# Fitting a helical minibinder to adenylate kinase

How can a small protein cover an oily surface while also accommodating the charges around it? That is the problem posed by this site on a eukaryotic adenylate kinase, where a stretch rich in phenylalanine, leucine and methionine lies near several arginines and lysines. Burying nonpolar surface is generally favorable, but burying a charge without a partner is costly.

Target sequence: MAGSSGSASLEDVPSIHLMTELLRRMKCASKPDKHLILIGPPGSGKGTQSPIIKDEYCLCHLATGDMLRAAVAAKTPLGVKAKEAMDRVFIYLFYTLPHTVLYCMLPCFLLISFYFQGELVSDDLVVGIIDEAVKKPSCQKGFILDGFPRTVVQAQKLDEMLEKQGAKIDKVLNFSIDDSILEERITGRWIHPSSGRSYHTKFAPPKVAGIDDVTGEPLIQRKDDTTAVLKSRLEAFHKQTKPVIDYYSKKKIVADLQAEKSPKEVTEEIQKVLSS

Starting binder, 93 residues forming three helices: MTPLEKQKESELKRLQDKFTAILKGIAMGKLKHSPEVLAKLVNISQKMERLFMIFISLLYVDDYEEEIKLLEEFDEVAKELSEDIEKVLKEVS

In silico complex, binder last:
């Protein structure tokens, strides 16, 4: 039902759906606008807090990775960029290969080529995708931006885009947590290899420790592989994120959250930050 | 990017460069082509796209179990793709 306004006849939408959406919009009209960036390493609790903030302030959640993947899969960036390239570069390919083969291969070839030229996931393109998304009615009260910006240049372009619309980022919520605590949170997973069933030491424990509930076979903890991947991602995250946080700190809009605390305590801290 | 993500990026680049070289060789008349070779090139292009989408997913995954599955899938598709490219290169040379 979401996003169906204007694309389908209102006569064909069930009355209960229209009434439910109208009531939601009326409730949300009293909420203050919020334009938020969430920054935090994997496993820091961003994903737990995002729905809570979204529901409280009636925001849309902009997961830029998902949005970019969808745009790439639909080849939307190709249409924007390839027009310029096709006018000059690929006319010779049209003359030398059968058209049926060319049309099958060229879109993929161009997507990958544009990626390595820095054109496919350029800062302007990603900001443009965000710009289109924030215009939707679901983002009328603002948004939660997740996974972007990842560089100072991206942050600057985002600020420029929002300024043109008379908006700005209100807060950057930085989920701060010691790497060792993240390692503990993530490495508590156990898996039964043949079935793919997964367990957690606290939230979904097996009936017998180390044993699959269904087969009675041993569970595997992939601690070494998971730890190596986690360590690599945390190093990249800290290196990438520090300049972005410094950028927004100069604007005095960063709120550092103690993400090692319970989800409820983190929610209370966020509510305090956003109510001021 | 992580070092593992950079390694996968380099692998993708290498495969794309090889595929591009075959396409250029055919377009310039230096390599032979047949309906069978062209069908294989389309299949290679589809696997290249699949590999690329796995790579894009790796850049934005937030779950470590999912990331490990994506890394394994990347390696499997990249191996198949490398073999397919080498077979076509032998056929057209």
């Amino acid at each position: 039902m979401a996003g169906s306004s204007g694309s389908a006849s209102l006569e064909d939408v069930p009355s209960i759906h229209l009434m439910t959406e109208l009531l939601r919009r009326m409730k949300c009209a009293s909420k203050p606008d919020k334009h938020l960036i969430l920054i935090g390493p994997p496993g820091s609790g961003k994903g737990t807090q995002s729905p809570i903030i979204k529901d409280e302030y009636c925001l849309c959640h902009l997961a830029t990775g998902d949005m970019l993947r969808a745009a790439v899969a639909a080849k939307t960036p190709l249409g924007v960029k390839a027009k310029e390239a096709m006018d000059r570069v690929f006319i010779y390919l049209f003359y030398t290969l059968p058209h049926t083969v060319l049309y099958c291969m060229l879109p993929c070839f161009l997507l990958i080529s544009f990626y390595f030229q820095g054109e496919l996931v350029s800062d302007d393109l990603v900001v443009g995708i965000i710009d289109e998304a924030v215009k939707k009615p679901s983002c009328q009260k603002g948004f939660i931006l997740d996974g972007f910006p990842r560089t100072v240049v991206q942050a600057q372009k985002l600020d420029e885009m929002l300024e043109k619309q008379g908006a700005k980022i209100d807060k950057v919520l930085n989920f701060s947590i010691d790497d060792s605590i993240l390692e503990e949170r993530i490495t508590g997973r156990w898996i039964h290899p043949s079935s793919g069933r997964s367990y957690h030491t606290k939230f979904a424990p097996p009936k017998v420790a180390g044993i699959d509930d269904v087969t009675g076979e041993p569970l595997i903890q992939r601690k070494d592989d998971t730890t190596a991947v986690l360590k690599s991602r945390l190093e990249a995250f800290h290196k990438q994120t520090k300049p972005v946080i410094d950028y927004y700190s100069k604007k005095k809009i960063v709120a550092d959250l103690q993400a090692e605390k319970s989800p409820k305590e983190v929610t209370e801290e966020i509510q305090k930050v956003l109510s001021s | 990017m992580t070092p593992l993500e950079k390694q996968k990026e380099s692998e993708l680049k290498r495969l794309q460069d090889k595929f591009t070289a075959i396409l250029k060789g055919i377009a310039m008349g230096k390599l032979k082509h047949s309906p069978e070779v062209l069908a294989k090139l389309v299949n290679i292009s589809q696997k290249m796209e699949r590999l690329f989408m796995i790579f894009i997913s790796l850049l934005y995954v937030d779950d470590y179990e999912e990331e490990i599955k994506l890394l394994e899938e990347f390696d499997e598709v990249a191996k198949e793709l490398s073999e397919d490219i080498e077979k076509v290169l032998k056929e057209v040379s």

Nothing here was tested at the bench: all structures and effects on binding are computed. Each variant is made from, and compared with, the reference, meaning the best design up to that point. Mutations always refer to the binder.

## The binder's first and third helices

Does p.Leu4Glu + p.Glu67Tyr weaken or strengthen association with the target? It is predicted to strengthen it. Binder Glu67 formed a salt bridge with target Arg233, whereas Tyr67 lies against that arginine and keeps the contact with target Val229. Binder Glu4 also meets Val229, which Leu4 only grazed. Nearby, the binder gains hydrogen bonds from Asp62 and Tyr64 and a salt bridge from Glu65 to target Arg222. The whole region may be better seated, though neither mutation can be credited alone. This variant becomes the reference.

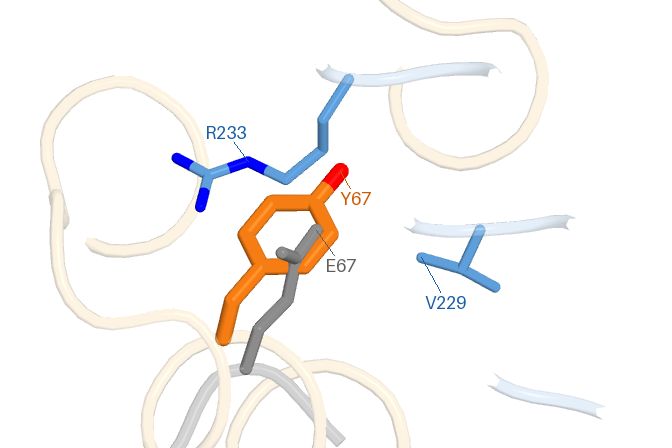
The p.Glu67Tyr site beside target Val229 and Arg233, with the old side chain gray, the new one orange and target residues blue. These views use one predicted model apiece and draw its polar contacts as dashes; the text goes by what most predictions agree on, which may be fewer bonds.

Would you expect p.Glu4Thr + p.Lys13Tyr + p.Tyr64Trp to loosen the binder's hold? Yes, the modelled hold loosens. In the binder's third helix, Trp64 touches the same target residues as Tyr64, including Ile186 and Leu230, but lacks its hydrogen bonds to the target backbone. In the first helix, Thr4 scarcely reaches target Val229, while Tyr13 meets target Phe116 as the lysine did. The larger ring or the shorter threonine could be responsible, and the reference stays.

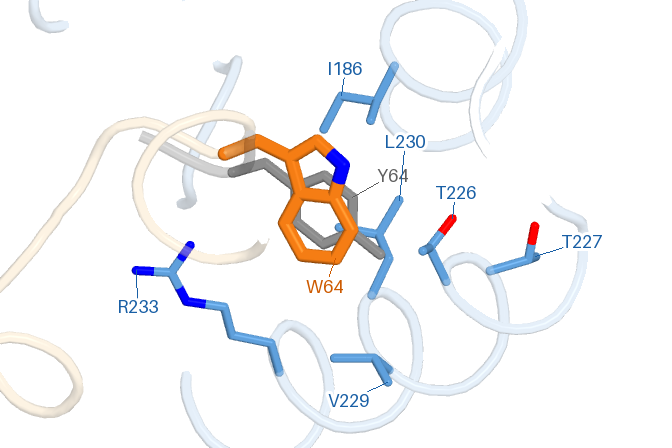
The p.Tyr64Trp site among target Ile186, Thr226, Val229, Leu230 and Arg233.

Is p.Glu9Asp worse at binding than the reference? Yes, it is predicted to be far worse. Binder Glu9 hydrogen-bonds to target Tyr115 and rests against both that ring and target Phe116. Aspartate, one methylene shorter, still hydrogen-bonds but loses the nonpolar contacts. Binder Leu12 and Lys13 also trade Phe116 for Tyr115. Glutamate's length therefore seems to keep the first helix aligned on these rings, and it is retained.

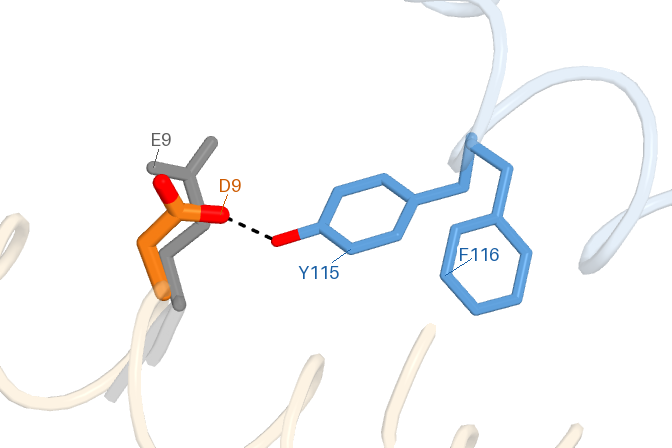
The p.Glu9Asp site with target Tyr115 and Phe116.

## Around the turn between the second and third helices

In short, what is the expected effect of p.Thr2Tyr + p.Tyr60Leu? It is expected to diminish binding. Near the binder's N-terminus, Tyr2 leaves target Ser232 and reaches Ala236 and Phe237. At the end of the second helix, Leu60 keeps target Gly65 and Leu68 but loses Arg150, plausibly because an aromatic ring offers arginine a broader surface. Binder Asp62 also ends up near the like-charged target Asp146. Neither mutation is kept.

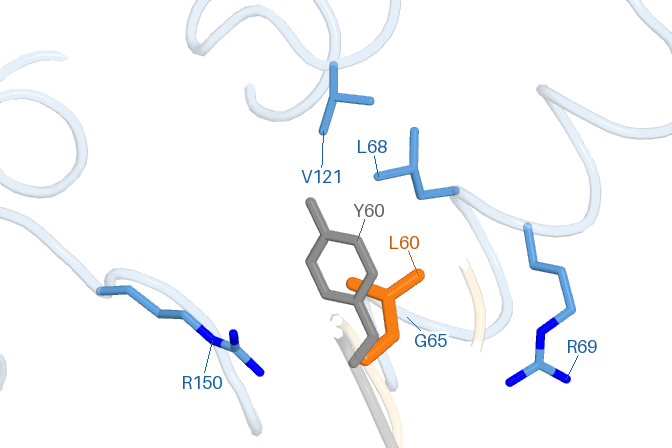
The p.Tyr60Leu site with target Gly65, Leu68 and Arg150.

Put plainly, does p.Thr2Tyr + p.Val61Asp + p.Ile68Gln help or harm binding? It harms predicted binding severely. Binder Tyr2 makes the same contacts as in the previous variant. In the turn, Asp61 has no lasting target contact, whereas the backbone of Val61 hydrogen-bonded to target Arg233. Binder Gln68 abandons target Thr226 and Val229 for Asp224. Replacing nonpolar side chains with polar ones may unsettle this corner, but the effects cannot be separated. The reference is unchanged.

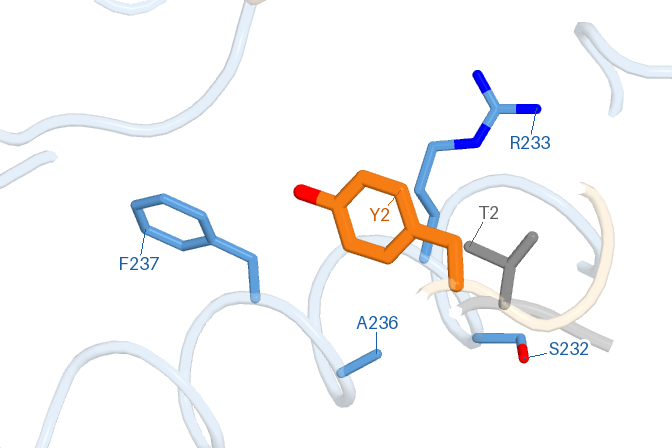
The p.Thr2Tyr site with target Ser232, Arg233, Ala236 and Phe237.

What does p.Val61Ser do to binding? It leaves predicted binding about the same. Binder Ser61 preserves the hydrogen bond to target Arg233, which uses the binder's backbone and so need not depend on valine. Neighboring Asp62 loses its salt bridge to target Lys46 and its own bond to Arg233, with surprisingly little consequence. Val61 stays.

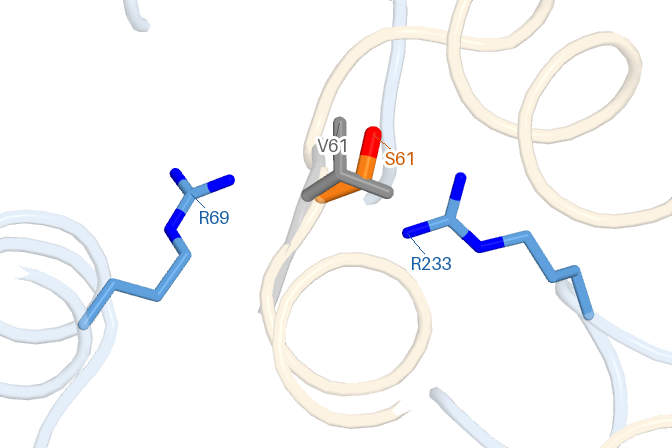
The p.Val61Ser site with target Arg69 and Arg233.

Does p.Leu59Gln + p.Leu71Tyr weaken or strengthen the association? It does neither appreciably, according to the prediction. Binder Gln59 loses the backbone hydrogen bond that Leu59 made to target Arg150 and only brushes that residue and Tyr115. In the third helix, Tyr71 makes fuller contact with target Val229 than leucine did, while binder Glu4 and Tyr64 lose theirs. Gains and losses may cancel, and the reference stands.

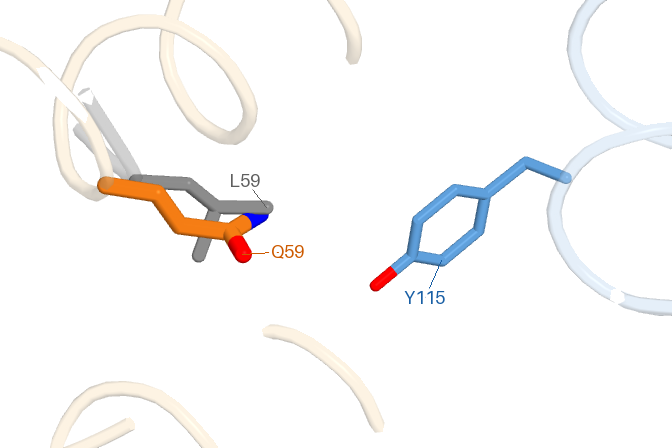
The p.Leu59Gln site beside target Tyr115.

Would you expect p.Ser57Ile to loosen the binder's hold? Yes, it is computed to loosen. Binder Ser57, in the second helix, hardly touches target Arg69, whereas isoleucine sits against it. The contacts do not explain the loss, although a branched hydrocarbon might hinder solvation of the arginine. Serine is retained.

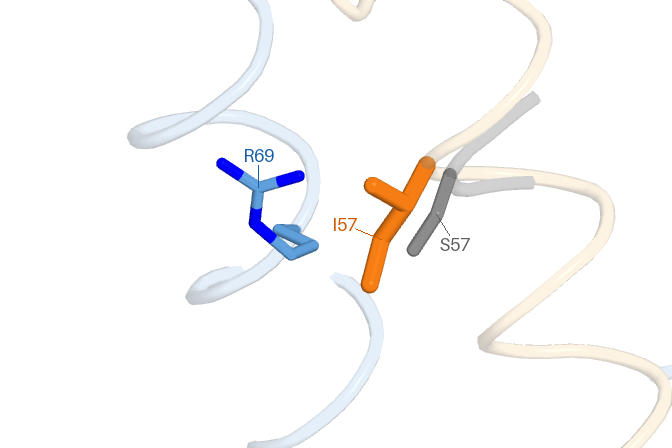
The p.Ser57Ile site next to target Arg69.

## The hydrophobic face

Is p.Val42Ala + p.Phe52Tyr + p.Ile56Glu worse at binding than the reference? Yes, far worse in the prediction, which yields no reliable placement of the binder, so new contacts cannot be described. In the reference's second helix, Val42 covers target Cys104 and Met105, Phe52 nestles among target Val72, Leu111, Ile112, Tyr115 and Leu120, and Ile56 skims target Arg69 and Tyr115. Removing bulk while adding a hydroxyl and a charge probably suits this oily face poorly. None of the three is kept.

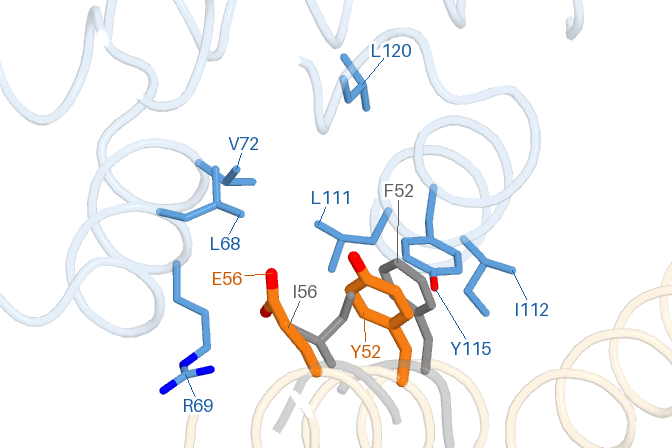
The p.Phe52Tyr and p.Ile56Glu sites with target Arg69, Val72, Leu111, Ile112, Tyr115 and Leu120.

Briefly, what effect is expected from p.Leu38Phe + p.Ser57Phe? Binding is expected to diminish. Binder Phe38 keeps leucine's contacts with target Pro98 and Val101 and adds Leu97. Binder Phe57 leans on target Arg69, as isoleucine did. Both bulky replacements at position 57 thus accompany a loss, although Phe38 may contribute here. The reference remains.

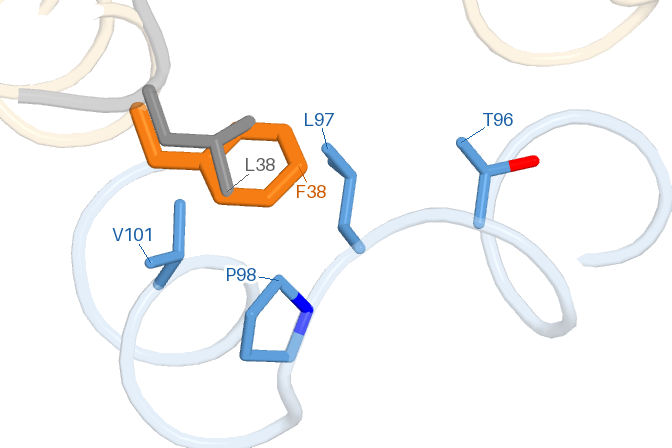
The p.Leu38Phe site with target Leu97, Pro98 and Val101.

Does p.Phe19Trp + p.Ala27Glu + p.Tyr64Phe help or harm binding? It is predicted to help. In the binder's first helix, Trp19 extends phenylalanine's contact with target Phe109 to Met105 and Cys108, while Glu27 keeps target Tyr92 but leaves Leu93. Binder Phe64 remains against target Ile186 and Leu230 without tyrosine's hydrogen bonds, so those bonds appear dispensable in this combination. Tryptophan's broad nonpolar surface is a plausible source of the gain, but it is not tested alone. All three mutations enter the reference.

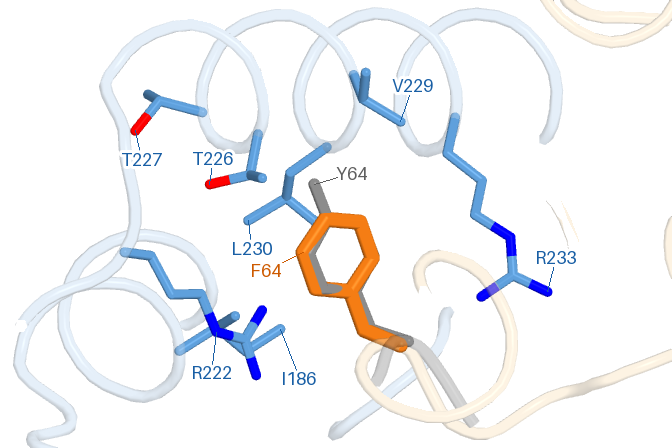
The p.Tyr64Phe site among target Ile186, Arg222, Thr226, Val229 and Leu230.

What does p.Gln16Phe do to binding? It enhances predicted binding. Binder Gln16 hydrogen-bonded to target Ser113 and the backbone of Phe109. Phenylalanine gives up those bonds while still lying against target Phe109 and Ile112, suggesting that this patch rewards nonpolar cover more than polar pairing. Farther along the helix, binder Leu23 moves to target Phe94, and Glu27 gains hydrogen bonds to target Thr96. This variant becomes the reference.

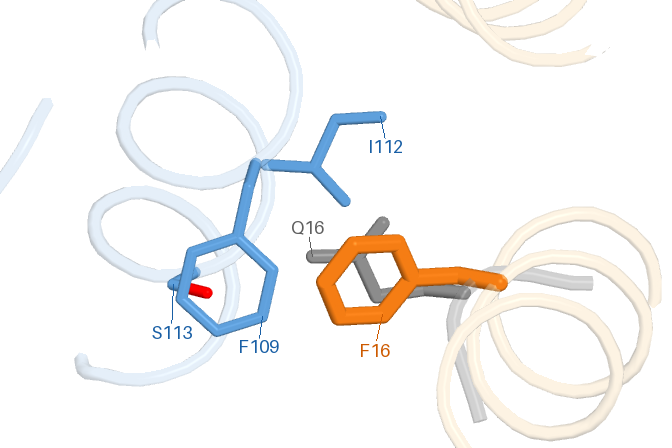
The p.Gln16Phe site with target Phe109, Ile112 and Ser113.

## Supporting residues and polar edges

Does p.Leu41Arg + p.Leu71Ala weaken or strengthen the association? It is predicted to weaken it greatly, and the binder shifts on the target. Binder Leu41 only grazed target Met105, and Arg41 finds no consistent partner. Position 71, formerly near target Val229, now meets Met105, while binder Trp19 and Leu23 lose target Phe109 and Phe94, respectively. The leucines may support the helical bundle despite their marginal target contacts. Both are retained.

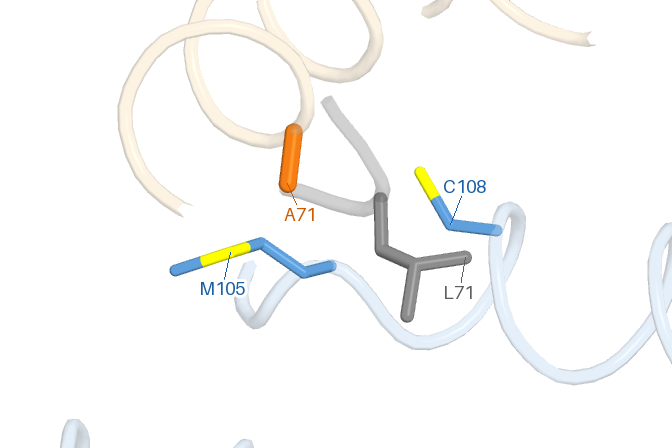
The p.Leu71Ala site near target Met105 and Cys108, with the old binder superimposed on the new pose.

Would you expect p.Asp62Gly + p.Phe64Pro to loosen the hold? Yes, the modelled hold is looser. Binder Gly62 lacks aspartate's salt bridge to target Lys46 and its backbone bond to target Arg233. Binder Pro64 keeps target Leu230 and reaches Pro42, but leaves Ile186, Thr226 and Val229. Since p.Val61Ser lost the same Asp62 interactions at little cost, the missing ring or an altered backbone is the likelier cause. The reference stays.

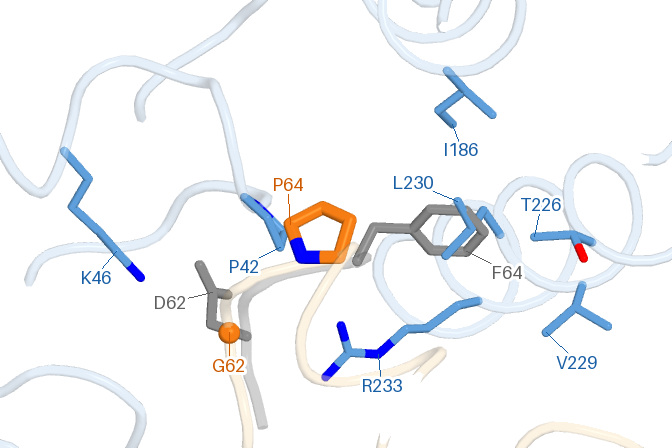
The p.Asp62Gly and p.Phe64Pro sites with target Pro42, Lys46, Ile186, Val229, Leu230 and Arg233.

Is p.Lys13Trp + p.Glu27Gly + p.Phe52Leu worse at binding than the reference? Yes, it is predicted to be worse. Binder Trp13 meets only target Phe116, just as lysine did. Binder Gly27 keeps a backbone hydrogen bond to target Thr96 but has no side chain to engage it, and Leu52 falls short of target Leu120. A less well-filled pocket and glycine's low helix propensity could both contribute. The variant is set aside.

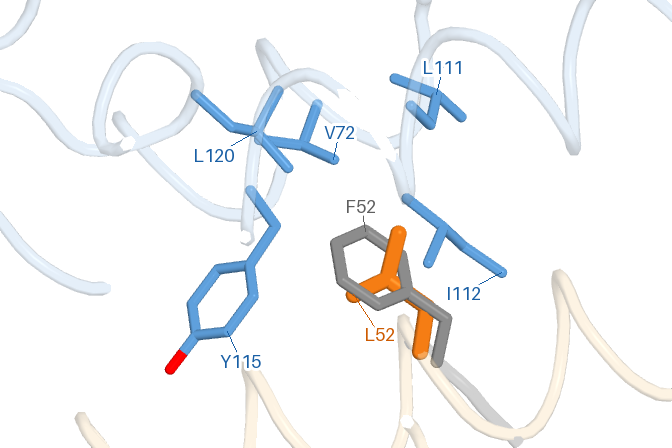
The p.Phe52Leu site with target Leu111, Ile112, Tyr115 and Leu120.

What is the expected effect of p.Glu65Val? It is expected to have essentially no effect. Binder Glu65 forms salt bridges with target Arg189 and Arg222, whereas valine merely skims Arg189. These ion pairs may be worth little more than the water interactions they replace. The reference keeps Glu65.

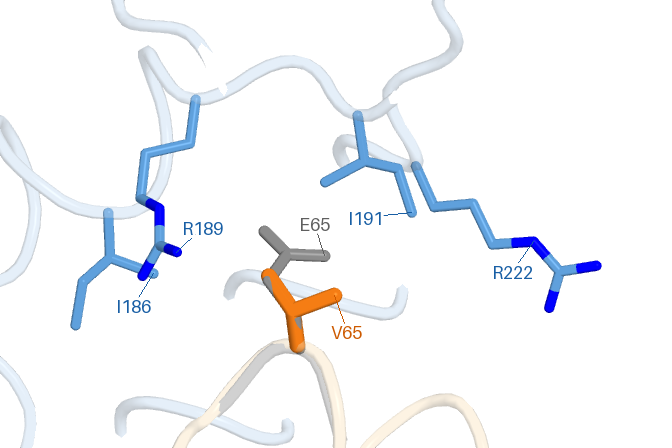
The p.Glu65Val site with target Arg189 and Arg222.

## What this target asks of a binder

The best design overall carries p.Leu4Glu + p.Gln16Phe + p.Phe19Trp + p.Ala27Glu + p.Tyr64Phe + p.Glu67Tyr. It is predicted to bind far better than the starting design, with a confidently modelled interface.

Final sequence: MTPEEKQKESELKRLFDKWTAILKGIEMGKLKHSPEVLAKLVNISQKMERLFMIFISLLYVDDFEEYIKLLEEFDEVAKELSEDIEKVLKEVS

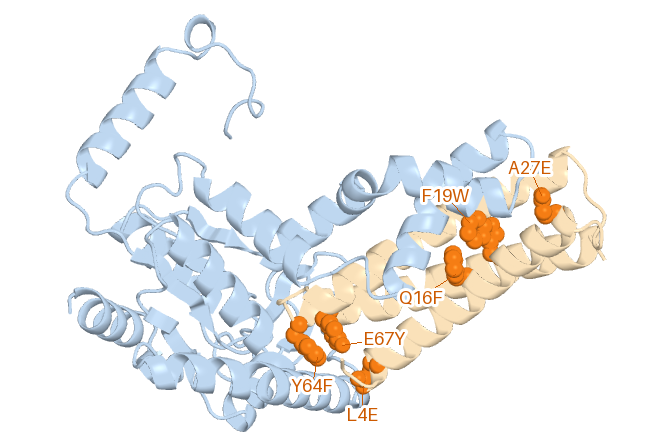
The final complex, with the target pale blue, the binder pale orange and the side chains that differ from the start shown as orange spheres.

The predictions favor broad nonpolar cover of the target helix bearing Met105, Phe109, Ile112 and Tyr115. Binder Phe16, Trp19, Val42 and Phe52 supply it, with the clearest evidence for phenylalanine at 16. Binder position 9 favors glutamate, long enough to hydrogen-bond to target Tyr115 while lying against Phe116.

Elsewhere, the favored design places binder Tyr60 against target Arg150, Phe64 against target Ile186 and Leu230, and Tyr67, Ile68 and Glu4 around target Val229. At the other end, binder Glu27 hydrogen-bonds to target Thr96. These preferences are less certain because they come from combined mutations. Binder position 61 tolerates serine, and the salt bridges from Asp62 and Glu65 appear optional.

The predictions argue against shortening binder Glu9 or putting a bulky hydrophobic residue at 57. More tentatively, they disfavor making the second helix's hydrophobic face smaller or more polar, placing tryptophan or proline at 64, and replacing Leu41 and Leu71 together with charged or small residues.